Mutating a Minibinder Against an Alphaproteobacterial Thioesterase

The binder covers the exposed edge of a β-sheet and a neighboring helix on a thioesterase family protein from Alphaproteobacteria. This 92-residue minibinder lays its fourth strand along that edge and its helix beside it. All structures and gains or losses in binding described here are computed, and none has been checked by measurement.

Target sequence: MVSPEWIDSNEHMNVSRYDQLFDAAESAFYASCGIDRRLQVQRRGLFRLEKHLRYQREMRLGAGIAITTQLIWTDLKRVHVFHEMWDGDEGYRAATMECMAIHVNLETRKPVTFDVPLVRDRIEAMARAHAALPLPDGAGRSVGRASAR

Starting binder sequence: MSDDDDLKVELEEVESDDPNTIRFRVRIFRTDGDDVEIAEAKITIDEDSITFSIRFPDFDLGQDEVQRVSHKILNAIMDHYNVKLPGIDDDD

In silico complex, binder last:
């Protein structure tokens, strides 16, 4: 729910609050895959390489907020996710966040394929489940699969 | 819940091939250190949206550091250009 402290002088949610909400949603999504302190104890981490925030429409004070997350692509080392923020009452998409992240061995500081079984199993299952969904409108607009520059 | 404001950002506008896009080179450095990471940021203004993009060349920053730096970069762009989101109420 949009909080009063998130409102600018025009009674709309300011842009930094969109960013904070998306970051929280992404952290919750990764935690559902075991990517949190449980992963850090195993000397692994997931690091964000790209972040693309697209603001399409404002949200008003008191609006119900719904955030969806879809895993767009993974090679089990990199993860491409797409988040959408919706006004749950009016049914329009207000903003998106598209990210690319990479799995790293914290001891070597080198990228590594997911090798903690809980995380690997959950990411694989999520990728399979989400591959059956249509791509969200705008997915791939900012993040390219080939890192073509 | 660290009070880590030991990271600073400096933005330098650079050339852009796209007239709808303003690009920045972002210097990220620690208050007490010489380490500098260079990131890219840009803002693209379309007919129906505004997009802020940040690209980190490496993974030298921790996860919460990346979030804090991203927030600093976003705020710096907004403050400098007085950019407002589509649908802010002065036209509504």
């Amino acid at each position: 729910m949009v909080s009063p402290e998130w409102i600018d002088s025009n009674e709309h949610m300011n842009v930094s609050r969109y960013d904070q909400l998306f970051d929280a949603a992404e952290s919750a999504f990764y935690a559902s895959c075991g990517i949190d302190r449980r992963l850090q104890v195993q000397r692994r981490g997931l690091f964000r390489l790209e972040k693309h925030l697209r603001y399409q429409r404002e949200m008003r004070l008191g609006a119900g907020i719904a955030i969806t997350t879809q895993l767009i692509w993974t090679d089990l080392k990199r993860v491409h996710v797409f988040h959408e923020m919706w006004d749950g009452d009016e049914g329009y998409r207000a903003a998106t966040m598209e990210c690319m992240a990479i799995h790293v061995n914290l001891e070597t500081r080198k990228p590594v394929t997911f090798d903690v079984p809980l995380v690997r199993d959950r990411i694989e299952a999520m990728a399979r489940a989400h591959a059956a969904l249509p791509l969200p409108d705008g997915a791939g607009r900012s993040v390219g699969r080939a890192s073509a520059r | 819940m660290s009070d880590d404001d030991d990271l600073k950002v400096e933005l330098e506008e650079v050339e852009s091939d796209d007239p709808n896009t303003i690009r920045f080179r972002v210097r990220i450095f620690r208050t007490d250190g010489d380490d500098v990471e260079i990131a890219e940021a840009k803002i693209t203004i379309d007919e129906d949206s505004i997009t802020f993009s940040i690209r980190f060349p490496d993974f030298d920053l921790g996860q919460d550091e990346v979030q804090r730096v991203s927030h600093k970069i976003l705020n710096a762009i907004m403050d400098h250009y007085n950019v407002k989101l589509p649908g802010i109420d002065d036209d509504d």

Every mutation is in the binder, and each design is compared with the parent sequence, the best one up to that point.

The first design combines p.Ser49Arg and p.Gln63Val. On the pairing strand, Ser49 hydrogen-bonds to target Arg54 and rests against Gln56, while helical Gln63 grazes target Leu46. Predicted affinity falls sharply. No reliable complex emerges, so the new contacts are unknown, though an arginine beside target Arg54 may be repelled.

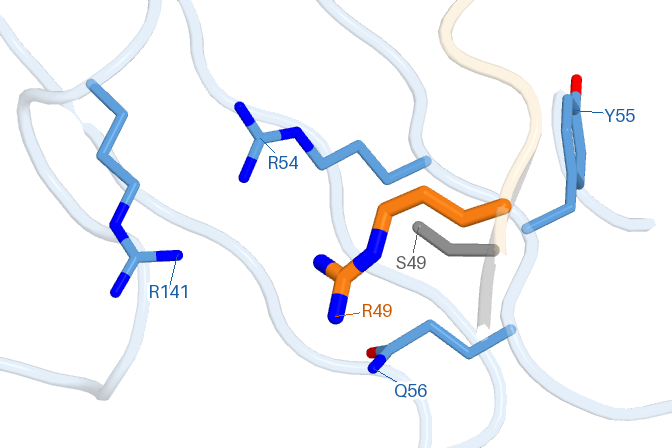
The p.Ser49Arg site near target Arg54 and Gln56, with the old side chain gray, the new one orange and target residues blue. Only one of the repeated predictions is pictured each time, with dashes for its possible hydrogen bonds; the text counts only contacts that most of the models share.

Next, p.Ser49Trp accompanies p.Phe52Ser. Ser49 faces target Arg54, and Phe52 lies against target Tyr55 while pairing its backbone with Leu53. The combination is computed to be strongly unfavorable. Ser52 keeps the backbone bond but loses the packing, Trp49 forms no hydrogen bond, and salt bridges to target Arg54 and Arg141 disappear. Either mutation could be responsible.

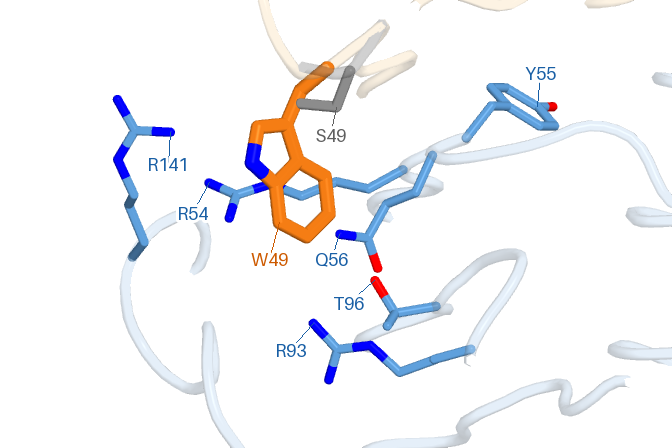
The p.Ser49Trp site with target Arg54, Gln56 and Arg141.

Two loops change with p.Phe59Val and p.Asp89Glu. Phe59 nestles among target Phe47, Val104, Arg109 and Pro111, and Asp89 sits near the like charge of target Glu58. This design is a poorer predicted binder. Glu89 finds no lasting partner, and Val59 only brushes target Arg109, probably being too short to fill the largely nonpolar patch.

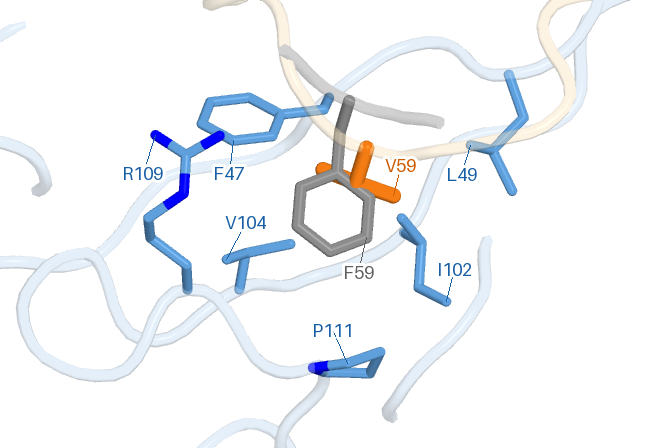
The p.Phe59Val site with target Phe47, Val104, Arg109 and Pro111.

In p.Phe56Pro with p.Leu74Val, the original phenylalanine packs and pairs backbones with target Leu49, while the helical leucine touches target Val15 and Asp19. The pair is predicted to be severely damaging. The model cannot place this binder confidently. Proline lacks an amide hydrogen and may disrupt strand pairing, while valine suits helices poorly.

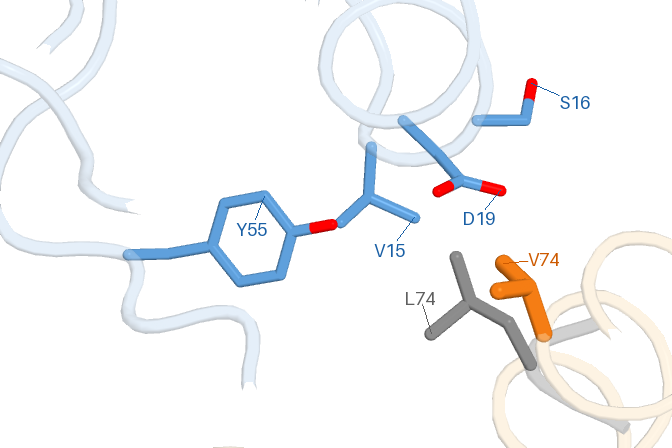
The p.Leu74Val variant laid onto the parent's pose, near target Val15 and Asp19.

Another design carries p.Phe52Met and p.Ile54Leu. These strand residues bond to the backbones of target Leu53 and Lys51, respectively, and Phe52 also covers target Tyr55. Both mutations together are predicted to be tolerated, but the parent sequence stays. The backbone bonds persist, Met52 still reaches target Tyr55, and Leu54 adds packing against target Lys51. Comparable hydrophobic bulk seems sufficient here.

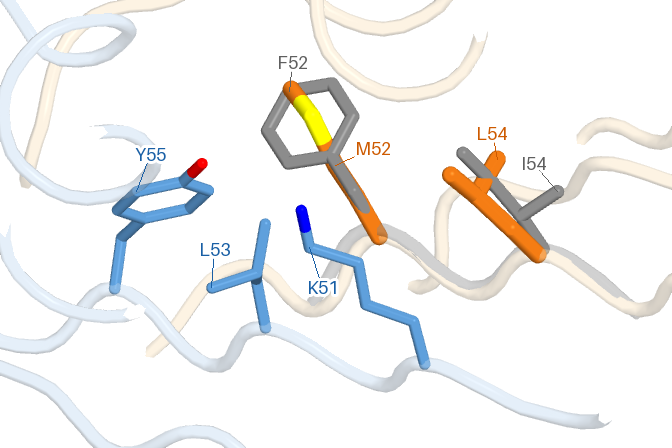
The p.Phe52Met and p.Ile54Leu sites with target Lys51, Leu53 and Tyr55.

The mutations p.Leu61Phe and p.Ser70Ala replace a loop residue that skims target Phe47 and a helical residue that rests on target Lys51. Predicted affinity falls steeply. With no dependable pose, the contacts cannot explain why.

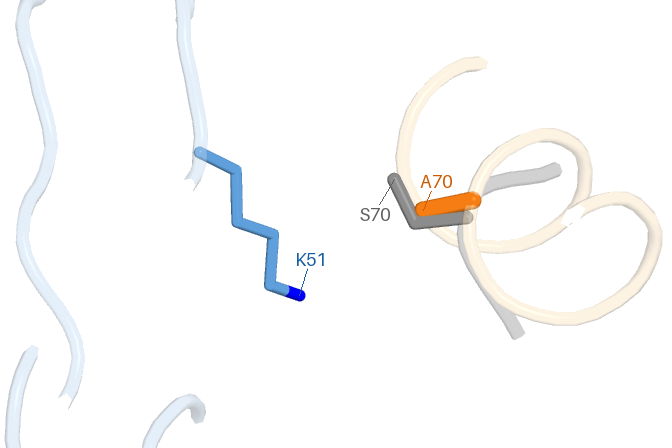
The p.Ser70Ala site beside target Lys51.

Next come p.Ile50Tyr and p.Leu85Ile. Ile50 pairs its backbone with target Tyr55, and Leu85 packs against target Val15, Tyr18 and Tyr55. Predicted affinity is essentially unchanged, and neither mutation is kept. Tyr50 picks up packing on target Tyr55 as Ile85 gives it up, so the effects may cancel.

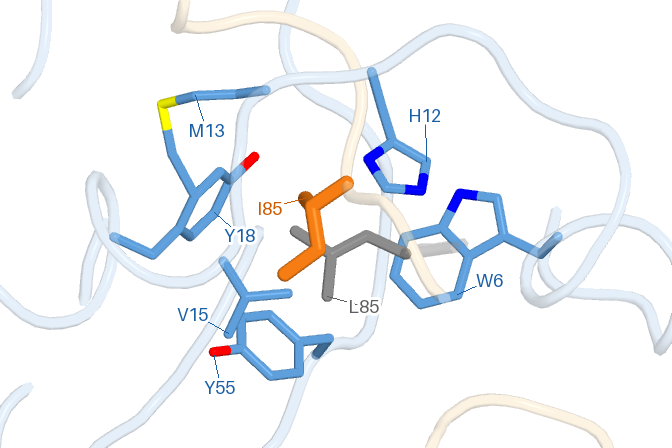
The p.Leu85Ile site near target Val15, Tyr18 and Tyr55, with the old binder laid onto the new pose.

Adjacent residues change in p.Asp48Lys and p.Ser49Gly. Both originally engage target Arg54, by a salt bridge and a hydrogen bond, respectively. The result is computed to be unfavorable. Lys48 approaches the like charge of target Arg141, Gly49 makes little contact, and binder Asp46 switches from target Arg141 to Arg54. This basic region probably prefers acidic partners.

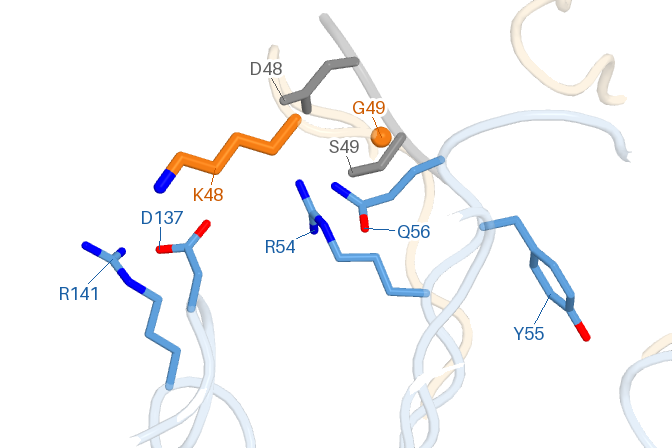
The p.Asp48Lys and p.Ser49Gly sites with target Arg54, Gln56 and Arg141.

One design joins p.Phe59Leu, at the patch around target Val104, to p.Leu74Val, where leucine meets target Val15 and Asp19. Predicted affinity falls. Leu59 holds target Phe47 and Val104 but loses Arg109 and Pro111, and Val74 hardly reaches the target. Both smaller side chains apparently leave space unfilled. Since Val74 allows a pose here, proline is the likelier cause of the earlier lost pose.

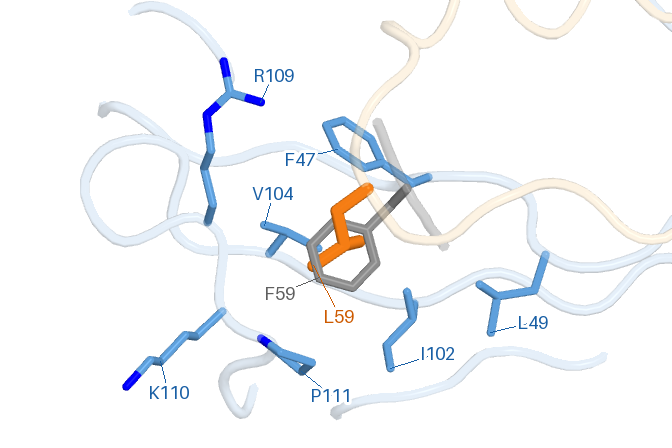
The p.Phe59Leu site with target Phe47, Val104, Arg109 and Pro111.

Now p.Asp58Leu is paired with p.His71Asn. Loop residue Asp58 grazes target Leu49, while helical His71 packs against target Ser16 and Gln20 and hydrogen-bonds to Asp19. This design is a better predicted binder and becomes the parent sequence. Leu58 packs against target Phe47 and Leu49, and Asn71 hydrogen-bonds to both target Ser16 and Asp19. Each plausibly suits its surroundings, one nonpolar and the other polar, but their contributions cannot be separated.

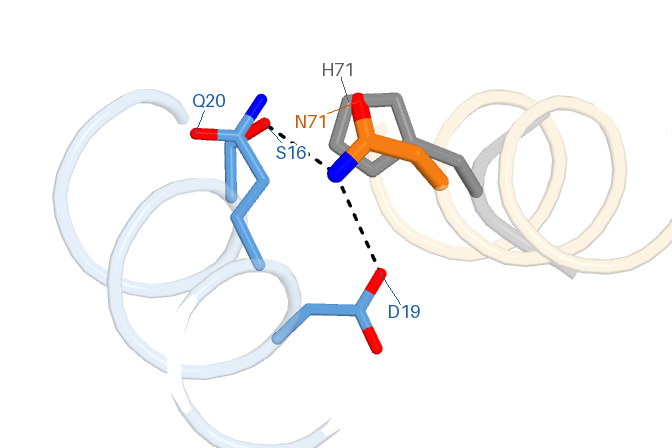
The p.His71Asn site with target Ser16, Asp19 and Gln20.

On this background come p.Phe52Arg and p.Pro86Val. Phe52 now touches target Val15 as well as Tyr55, and Pro86 lightly contacts target Gln56 and Arg57. The change is computed to be highly unfavorable. No trustworthy pose is found, perhaps because arginine brings a charge into a hydrophobic site.

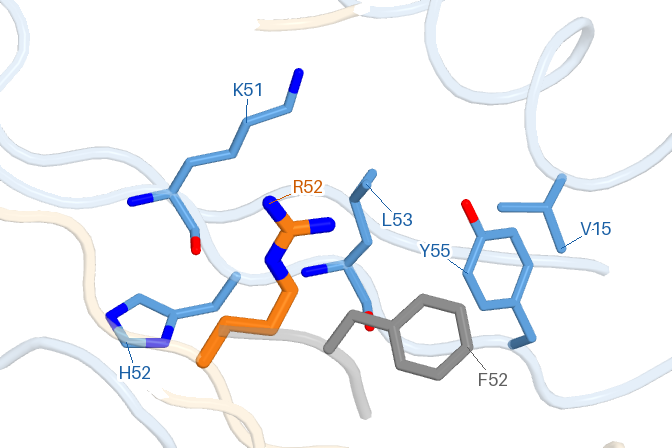
The p.Phe52Arg variant laid onto the parent's pose, near target Val15, Leu53 and Tyr55.

The following design has p.Arg55Asp and p.Asp60Leu. Arg55 lies loosely beside target Leu49 and Glu50, and Asp60 forms a salt bridge with target Arg109. These mutations are predicted to be damaging. Asp55 puts a negative charge near target Glu50, and Leu60 has no steady contact, so charge complementarity probably suffers at both sites.

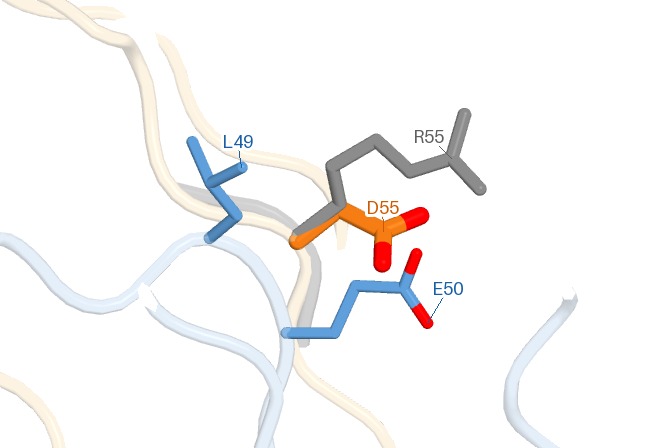
The p.Arg55Asp site with target Leu49 and Glu50.

With p.Asp60Glu and p.Val66Ser, the residues replaced are the salt-bridge partner of target Arg109 and a helical valine lying against target Arg48. Predicted affinity rises, and both mutations enter the parent sequence. Glu60 preserves the bridge, while Ser66 scarcely touches target Arg48. Elsewhere, binder Phe59 gains target Ile102, and binder Gln63 hydrogen-bonds to target Ser27. A longer acid or a smaller helical residue may let the binder settle more closely.

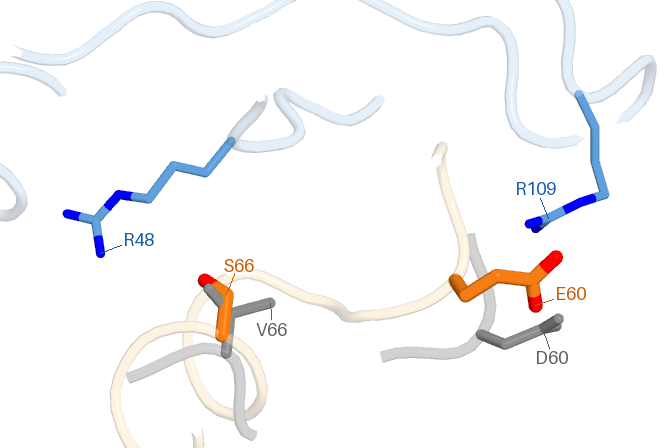
The p.Asp60Glu and p.Val66Ser sites with target Arg48 and Arg109.

Then p.Ser49Glu is combined with p.Gly62Ser. Ser49 still hydrogen-bonds to target Arg54, and Gly62 just reaches target Phe47. The pair is computed to be neutral and is not carried forward. Ser62 has no lasting contact. Glu49 forms a salt bridge with target Arg54 and a hydrogen bond with Gln56, but binder Asp46 and Asp48 lose their bridges, suggesting an even exchange.

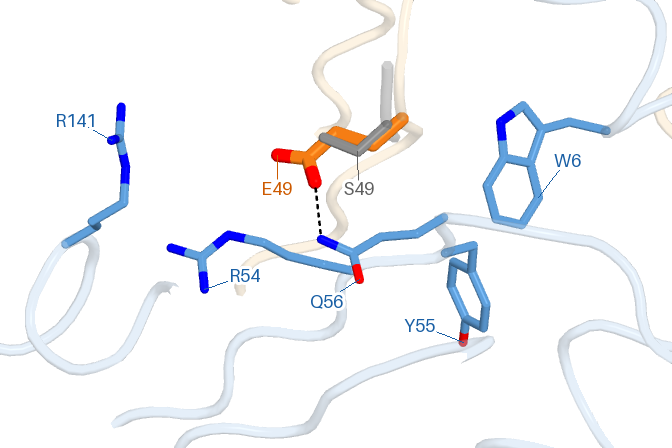
The p.Ser49Glu site with target Arg54, Gln56 and Arg141.

A further design introduces p.Phe56Tyr and p.Pro86Ile. Phe56 lies along target Arg48 through Lys51, while Pro86 packs against target Gln56 and shares a backbone bond with Glu58. Predicted affinity holds level, leaving the parent sequence in place. Tyr56 retains the packing and adds a hydrogen bond to target Arg48, possibly offsetting the contacts that Ile86 gives up.

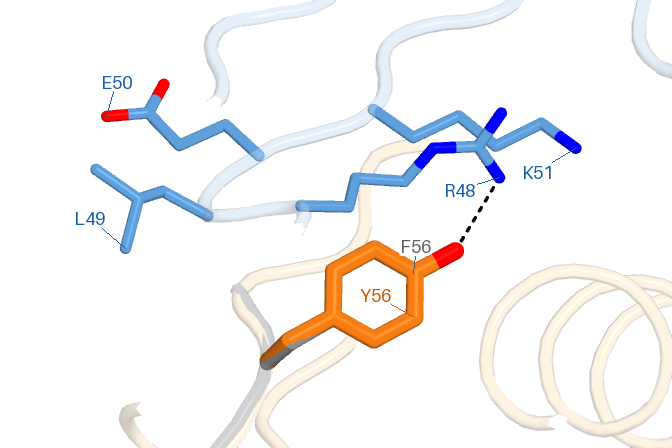
The p.Phe56Tyr site with target Arg48, Leu49, Glu50 and Lys51.

In p.Phe59Glu with p.Pro86Tyr, the phenylalanine being replaced packs against target Ile102, Val104 and Pro111, its backbone bonded to Arg109, and the proline meets target Gln56 and Glu58. This is a much poorer predicted binder. Glu59 sits against target Phe47, Val104 and Pro111, where burying a charge is probably costly. Tyr86 loses the backbone bond to target Glu58, which may contribute.

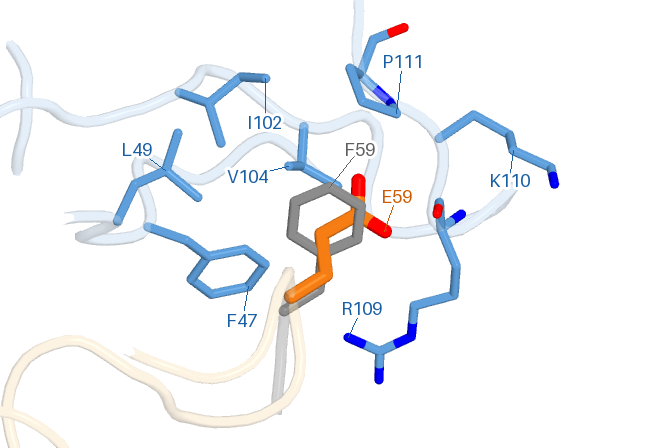
The p.Phe59Glu site with target Phe47, Ile102, Val104 and Pro111.

The best design therefore carries p.Asp58Leu, p.Asp60Glu, p.Val66Ser and p.His71Asn. It is a far better predicted binder than the starting sequence, and its interface is modelled with confidence.

Final binder sequence: MSDDDDLKVELEEVESDDPNTIRFRVRIFRTDGDDVEIAEAKITIDEDSITFSIRFPLFELGQDESQRVSNKILNAIMDHYNVKLPGIDDDD

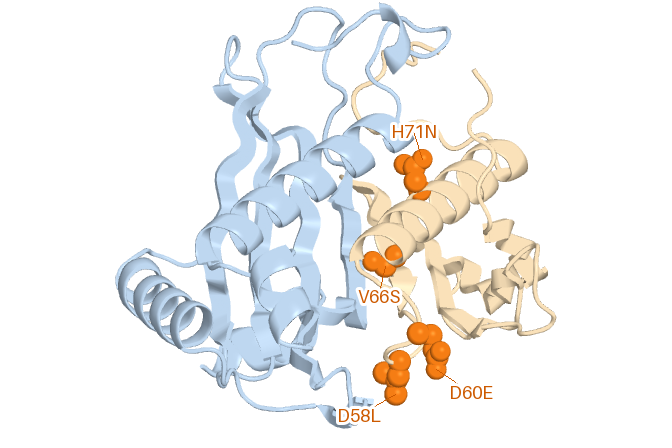
The whole final complex, with the target pale blue, the binder pale orange and side chains that differ from the start as orange spheres.

Because mutations come in pairs, preferences at single positions remain inferences. The predictions favor unbroken backbone pairing from binder positions 50, 52, 54 and 56 to target Tyr55, Leu53, Lys51 and Leu49. They favor phenylalanine or methionine at binder position 52, an aromatic ring at 56, phenylalanine at 59 against the patch around target Val104, and leucine at 58 and 74.

Around this core, they favor acids at binder positions 46, 48 and 60 facing target Arg141, Arg54 and Arg109, and arginine at 55 facing target Glu50. Serine or glutamate suits binder position 49, serine suits 66, and asparagine at 71 matches target Ser16 and Asp19. The changes to avoid, by these predictions, are proline at 56, small or charged side chains at 52 and 59, and like charges across the interface.